Designing a minibinder for a gamma-glutamylcyclotransferase AIG2-like domain protein

The target is a gamma-glutamylcyclotransferase AIG2-like domain-containing protein from a Nitrospinota bacterium.

Target sequence: MRRVRISAEPPERPILYFAYGANLHHDGMRLRCPRSRPLRLARLMGHALRIALPQKISSAHGWATVVPEAGAQVPGVLYLLLERDIDTLDSYEDYPEIYGREKVSVESDIGNEEALIYMMVDPIQEARPSPEYAATLRHGYRENGLPMEVLEAALGQKD

Starting binder: DEYKKAQKQVFRILKHSGYTDTEQLKKIIKKMMSEVEKSGSKYSKAKMEILKEFLKRLEGEQE

The predicted pose of the binder on its target:
């Protein structure tokens, strides 16, 4: 084990986080939250993946969110985070202006688990992703072996 | 406060930028560092600290 690691504070309580968008890209997530770890795949049942923007936000391109939709599911990755990582993710997600955050139940190979999720603030509008953002999402899906058809359905949305 | 605003601006650019591997991500960060150095923006010192730390993380060093 490492010989010198000095901490002035007790260990932080870990937090389970469900990523379904840009944070599926492991190097990007490691850049933002270097102590985070991908744990396992999971699914958010009863929701569909969409590319959107909050109606109050003006932008040429939108980002990933999830919306309730019976019979649908959104695949993703459960990460283990430290409490301090939430501050960083809040900044990355522009919380609370673009994304809010809440706890949800997701299904994994070990059962139902409660996890932190970021969802765009309602009301939302449909939007197109930039080609660059779409490439990041495709990379994250491929890297994690997620079903590409779910992503391509969301990316194929029109005006 | 100033660090947080710098962090949000850096994240806005990274979120808009796409990358498929670590080398591309390093190139984006180096380009941002060059632009911050040229511009002399209000938060440029804090942005530079953030970007230097990011580059260190991508090269595998601990903070």
């Amino acid at each position: 084990m490492r010989r010198v690691r000095i901490s002035a504070e007790p260990p932080e309580r870990p937090i389970l986080y469900f990523a379904y968008g840009a944070n599926l890209h492991h190097d990007g997530m490691r850049l933002r939250c270097p102590r985070s770890r991908p744990l396992r795949l999971a699914r958010l049942m009863g929701h569909a993946l969409r590319i959107a923007l909050p109606q109050k936000i003006s932008s040429a391109h939108g980002w990933a969110t999830v919306v309730p939709e019976a019979g649908a599911q959104v695949p993703g990755v459960l990460y283990l985070l430290l409490e301090r990582d939430i501050d960083t993710l809040d900044s990355y997600e522009d919380y609370p202006e673009i994304y809010g955050r809440e706890k949800v139940s997701v299904e994994s190979d070990i059962g139902n688990e409660e996890a932190l999720i970021y969802m765009m603030v309602d009301p939302i509008q449909e939007a197109r992703p930039s080609p660059e953002y779409a490439a990041t999402l495709r990379h994250g899906y491929r890297e994690n072996g997620l079903p590409m058809e779910v992503l391509e359905a969301a990316l194929g949305q029109k005006d | 406060d100033e660090y947080k605003k710098a962090q949000k601006q850096v994240f806005r650019i990274l979120k808009h930028s796409g990358y498929t591997d670590t080398e591309q991500l390093k190139k984006i960060i180096k380009k941002m560092m060059s632009e911050v150095e040229k511009s002399g923006s209000k938060y440029s010192k804090a942005k530079m600290e953030i970007l230097k730390e990011f580059l260190k993380r991508l090269e595998g060093e601990q903070e």

All structures and outcomes here are computed predictions, untested by experiment.

Variant 1. The change is R12M, in the binder's first helix, where R12 forms a salt bridge with target D94. The modelled interface stays about the same. M12 finds no steady contact, and binder Y19 loses its backbone hydrogen bond to target H25. The bridge seems dispensable, but the starting design is retained.

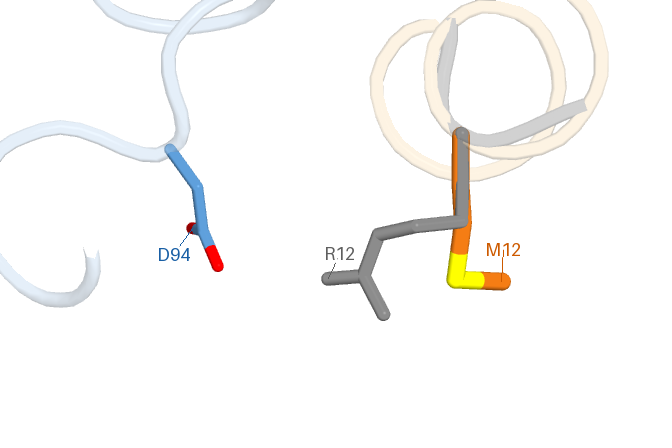
R12M near target D94, with the old side chain gray, the new one orange and target residues blue. Only one of the repeated predictions is pictured each time, with dashes for its possible hydrogen bonds; the text counts only contacts that most of the models share.

Variant 2. K4D and K15M alter the same helix. K4 hydrogen-bonds to target S91 and the D87 backbone, while K15 packs on target W63 and Y92, bonds to the Y92 backbone and pairs with E93. The modelled interface deteriorates sharply, and no reliable binding arrangement emerges. Removing positive charge from beside an acidic surface is a plausible cause, though either change could be responsible.

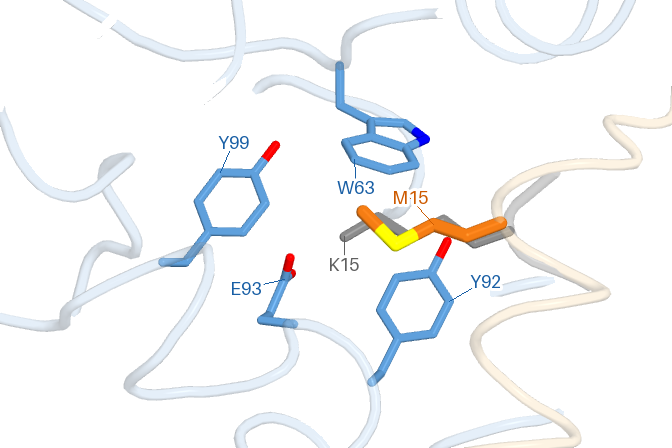
K15M beside target W63, Y92, E93 and Y99.

Variant 3. H16N sits in the first helix and Y19E in the following loop. H16 only grazes target H61, S130 and E132. Y19 rests on target H25 and G28, and its backbone bonds to H25 and T136. The modelled interface improves, and both changes are kept. N16 packs on and hydrogen-bonds to target W63, and its backbone bonds to S130. E19 preserves the backbone bonds and adds a salt bridge with target R32. Better polar pairing probably helps, but the credit cannot be divided.

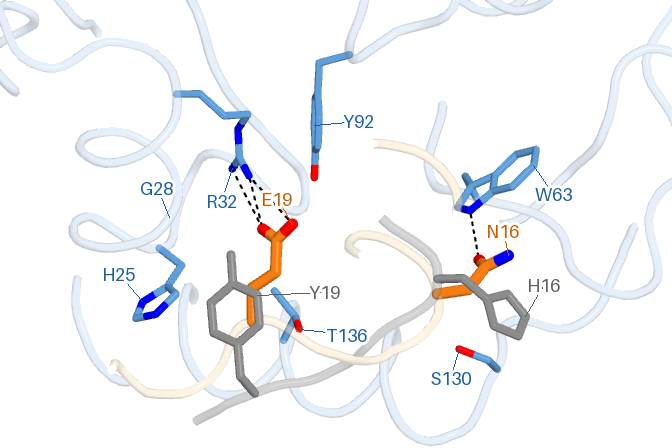
Y19E and H16N among target H25, R32, W63, Y92, S130 and T136.

Variant 4. T20V changes a loop residue that lies against target A135. Again the modelled interface improves, and V20 is carried forward. It packs on target T136 and H139, while binder K8 gains packing on target D94 and a hydrogen bond to the Y95 backbone. Valine replaces threonine's hydroxyl with a methyl group, which likely suits close packing on this target helix.

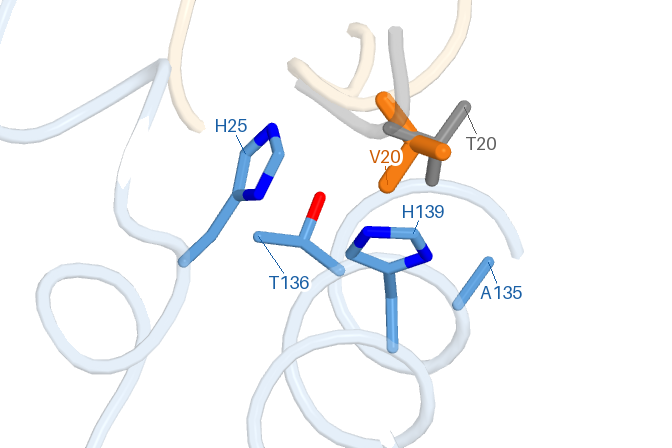
T20V with target H25, A135, T136 and H139.

Variant 5. E2L, in the first helix, and Y43L, in the third, replace residues with no steady target contact. The modelled interface improves, so both join the best design so far. Neither leucine reaches the target, although binder E19 now packs on target Y92. The contacts offer little explanation, and the effect may be indirect.

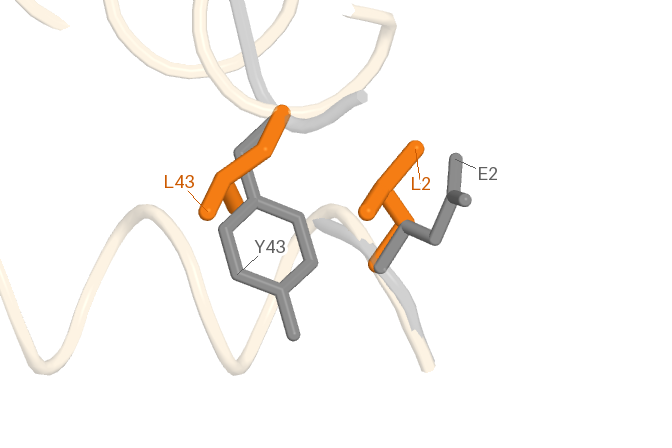
E2L and Y43L, with no target residue close enough to draw.

Variant 6. Q7M is combined with E19Q. Q7, in the first helix, packs on and hydrogen-bonds to target S91. E19 pairs with target R32, packs on and bonds to Y92, and makes backbone bonds to H25 and T136. The result is a large deterioration of the modelled interface. M7 keeps only the packing, Q19 only the T136 bond, and binder K4 loses its hydrogen bonds. Methionine cannot replace the amide's bond, nor neutral glutamine a salt bridge, so both losses may matter.

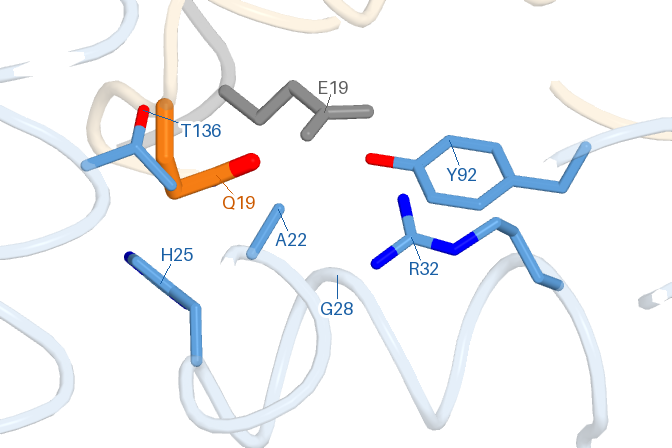
E19Q near target H25, R32, Y92 and T136.

Variant 7. The changes are K15Y and R57F. K15 now packs on target W63, Y92 and Y133 and pairs with E93. R57, in the third helix, lies on target L31 and P34 and bonds to the L31 backbone. The modelled interface deteriorates greatly, leaving the binder's placement uncertain. Both changes exchange a flexible positive side chain for a bulky ring, which may spoil fit as well as polar pairing.

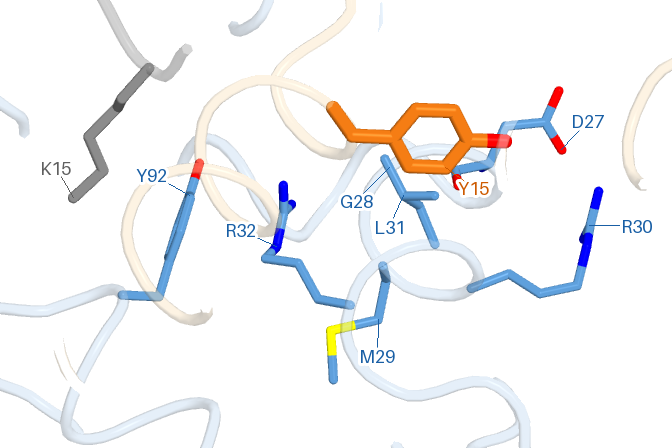
K15Y overlaid on the earlier design's pose, near target D27, R30, L31, R32 and Y92.

Variant 8. K15V alone replaces the lysine lying against the target's aromatic rings and E93. The modelled interface deteriorates severely, with no trustworthy pose. This isolates position 15. Lysine probably fits because its long carbon chain covers the rings while its charged tip reaches E93, and valine has neither the length nor the charge.

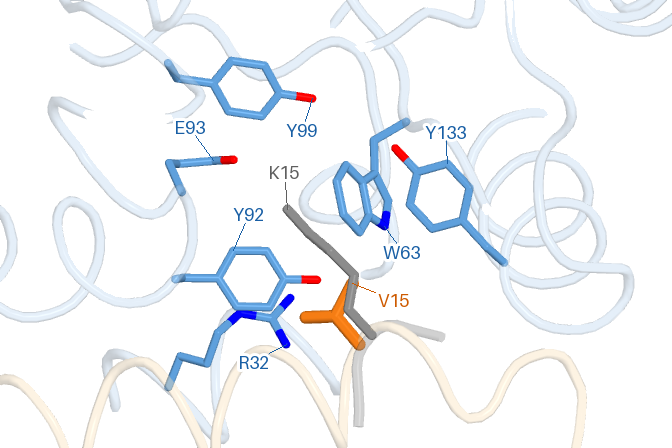
K15V overlaid on the earlier design's pose, with target W63, Y92, E93 and Y133.

Variant 9. F11D and K15S replace neighbours on one face of the first helix. F11 packs on target R32, T88, S91 and Y92, next to the aromatic site of K15. A steep deterioration of the modelled interface follows, and the binder finds no dependable position. Short polar residues presumably leave both patches uncovered, though losing K15 might be enough by itself.

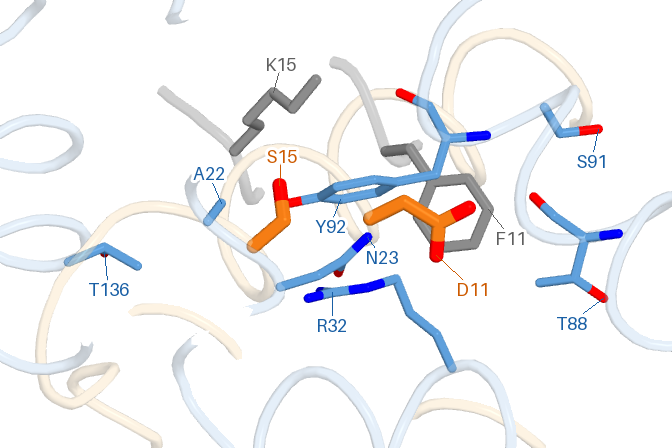
K15S and F11D overlaid on the earlier design's pose, near target R32, T88, S91 and Y92.

Variant 10. F11L substitutes leucine for the ring that rests on target R32, T88, S91 and Y92. The modelled interface deteriorates. L11 holds the other contacts but misses T88, suggesting that this patch needs phenylalanine's broad surface as well as its hydrophobicity.

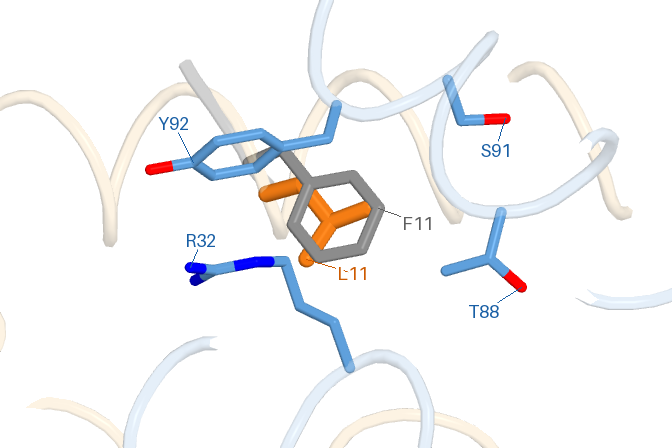
F11L against target R32, T88, S91 and Y92.

Variant 11. S17N changes a first-helix residue that brushes target E132, and L58Y a third-helix residue that packs on target L31. The modelled interface deteriorates markedly. The new residues touch the same partners, so the contacts do not explain the result.

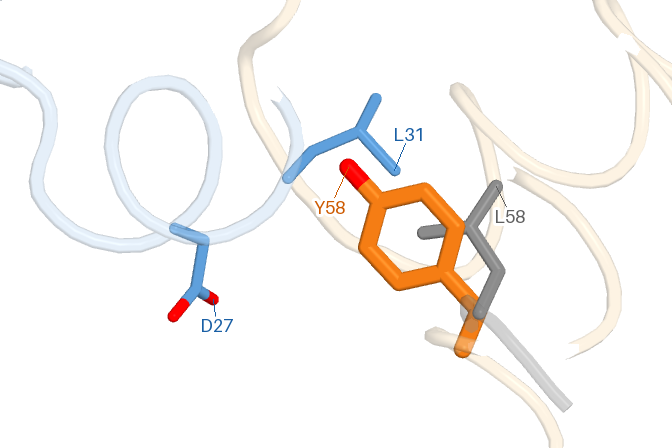
L58Y near target D27 and L31.

Variant 12. Q24N shortens a second-helix side chain with no steady target contact. The modelled interface is essentially unchanged. N24 also stays clear of the target, which likely explains the tolerance, and Q24 is retained.

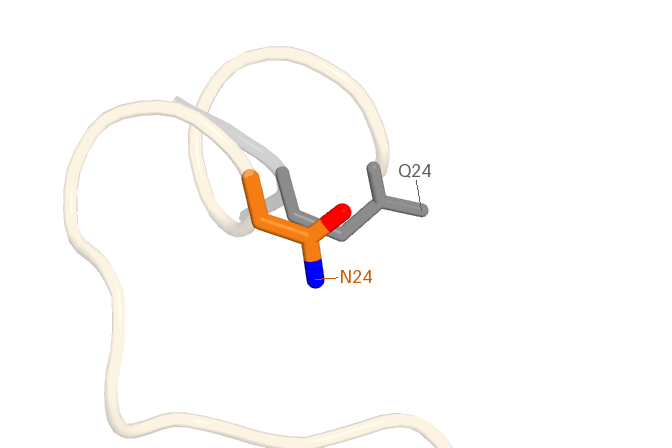
Q24N, with no target residue close enough to draw.

Variant 13. Q7S shortens the binder residue bonded to target S91, while L25R changes a second-helix residue that lightly touches target L31. Here the modelled interface deteriorates. R25 packs on target D27, but S7 hardly reaches S91, and binder K4 loses its hydrogen bonds. As in variant 6, this hints that Q7 helps seat the start of the helix, though neither variant changes it alone.

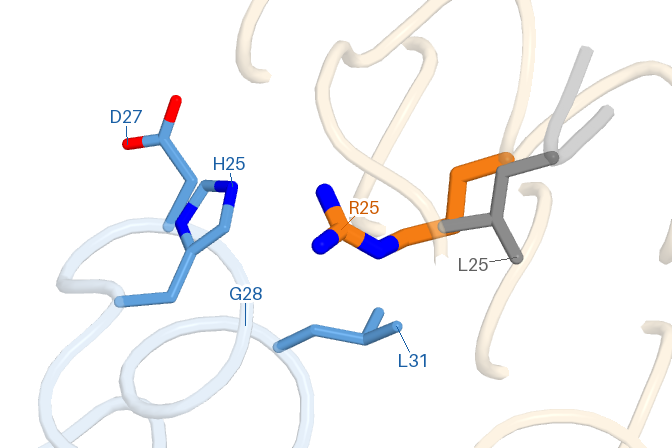
L25R near target H25, D27, G28 and L31.

Variant 14. K15Q replaces the partner of target E93, W63, Y92 and Y133, and L58M a residue resting on target L31. The modelled interface deteriorates heavily, and no convincing pose remains. Glutamine is fairly long but uncharged, so the result fits a need for charge at position 15, although L58M may contribute.

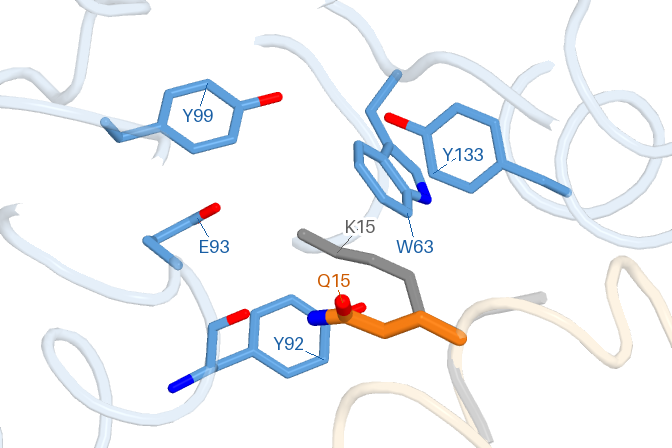
K15Q overlaid on the earlier design's pose, with target W63, Y92, E93 and Y133.

Variant 15. Q7D and S17N alter residues that respectively bond to target S91 and skim target E132. The modelled interface deteriorates drastically, without a reliable placement. Aspartate may be repelled by target D87, but S17N also appears in variant 11 and could share the blame.

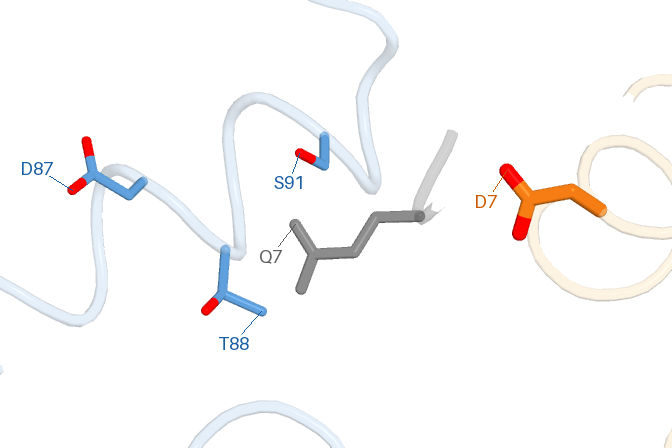
Q7D overlaid on the earlier design's pose, beside target D87, T88 and S91.

Variant 16. F54L and E61M both lie in the third helix. F54 packs on target L31, and E61 sits near the like charge of target D27. The modelled interface improves, and both changes are adopted. L54 maintains the L31 contact, while M61 packs on target D27, R30 and L31. Trading repulsion for nonpolar packing is a likely reason, though E61M is not tested alone.

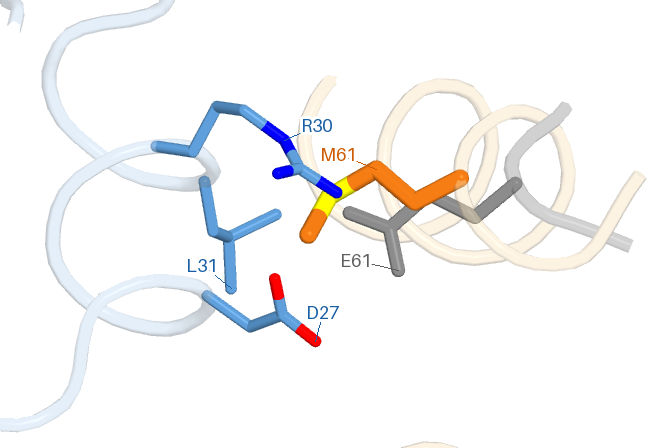
E61M with target D27, R30 and L31.

Variant 17. S34V, in the second helix, and Q62L, in the third, replace polar residues that have no steady target contact. The modelled interface deteriorates strongly, and the pose becomes uncertain. No direct contact accounts for this, and the binder's own fold may be affected.

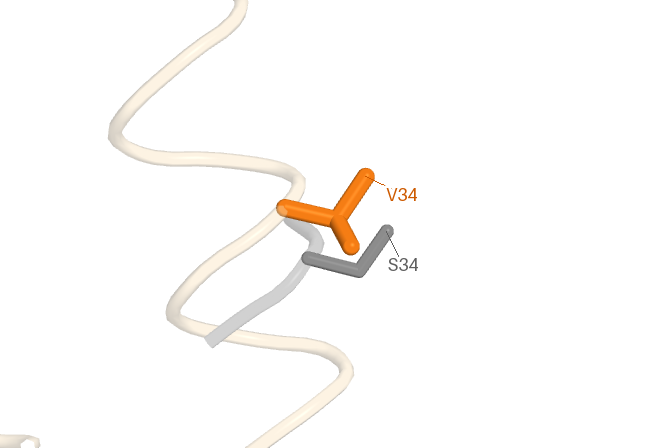
S34V overlaid on the earlier design's pose, with no target residue close enough to draw.

Variant 18. K27G removes a second-helix side chain that makes no steady target contact. The modelled interface holds roughly level. G27 makes no contact either, and binder E19 loses its backbone bond to target T136. The position seems peripheral, and the best design so far keeps K27.

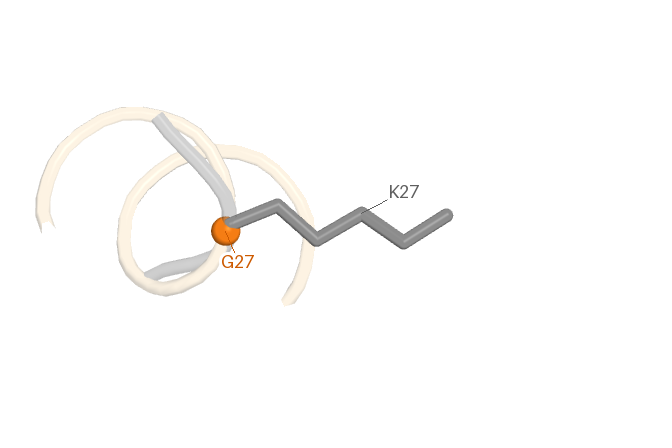
K27G, with no target residue close enough to draw.

The best design overall is variant 16, which carries E2L, H16N, Y19E, T20V, Y43L, F54L and E61M. Its modelled interface is greatly improved over the start and is predicted with confidence.

Final binder: DLYKKAQKQVFRILKNSGEVDTEQLKKIIKKMMSEVEKSGSKLSKAKMEILKELLKRLEGMQE

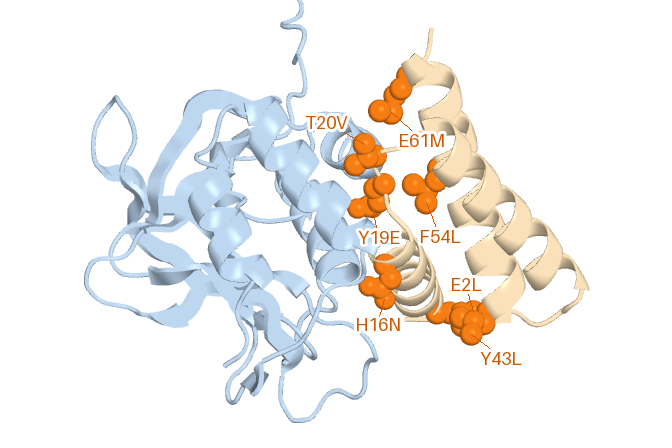
The final complex, with the target pale blue, the binder pale orange and side chains that differ from the start as orange spheres.

The predictions favor a first helix anchored by a long, positive K15 between target W63, Y92, Y133 and E93, and by an aromatic F11 over target R32, T88, S91 and Y92. These positions have the clearest support from single changes. Around them, binder K4, Q7 and K8 offer hydrogen bonds and positive charge to the target's D87 to Y95 stretch, and N16 presents a small amide to target W63.

In the loop, the predictions favor an acidic residue at binder position 19, facing target R32, and a small nonpolar one at 20, against target T136 and H139. In the third helix, they favor nonpolar L54 and M61 around target L31, with R57 bonding to its backbone.

The predictions argue against replacing K15 or shrinking F11. Less certainly, since the evidence comes from paired changes, they disfavor replacing Q7 or L58, neutralizing E19, introducing N17, or placing acidic side chains near target D27 and D87. Even positions away from the target can shift the modelled interface in either direction.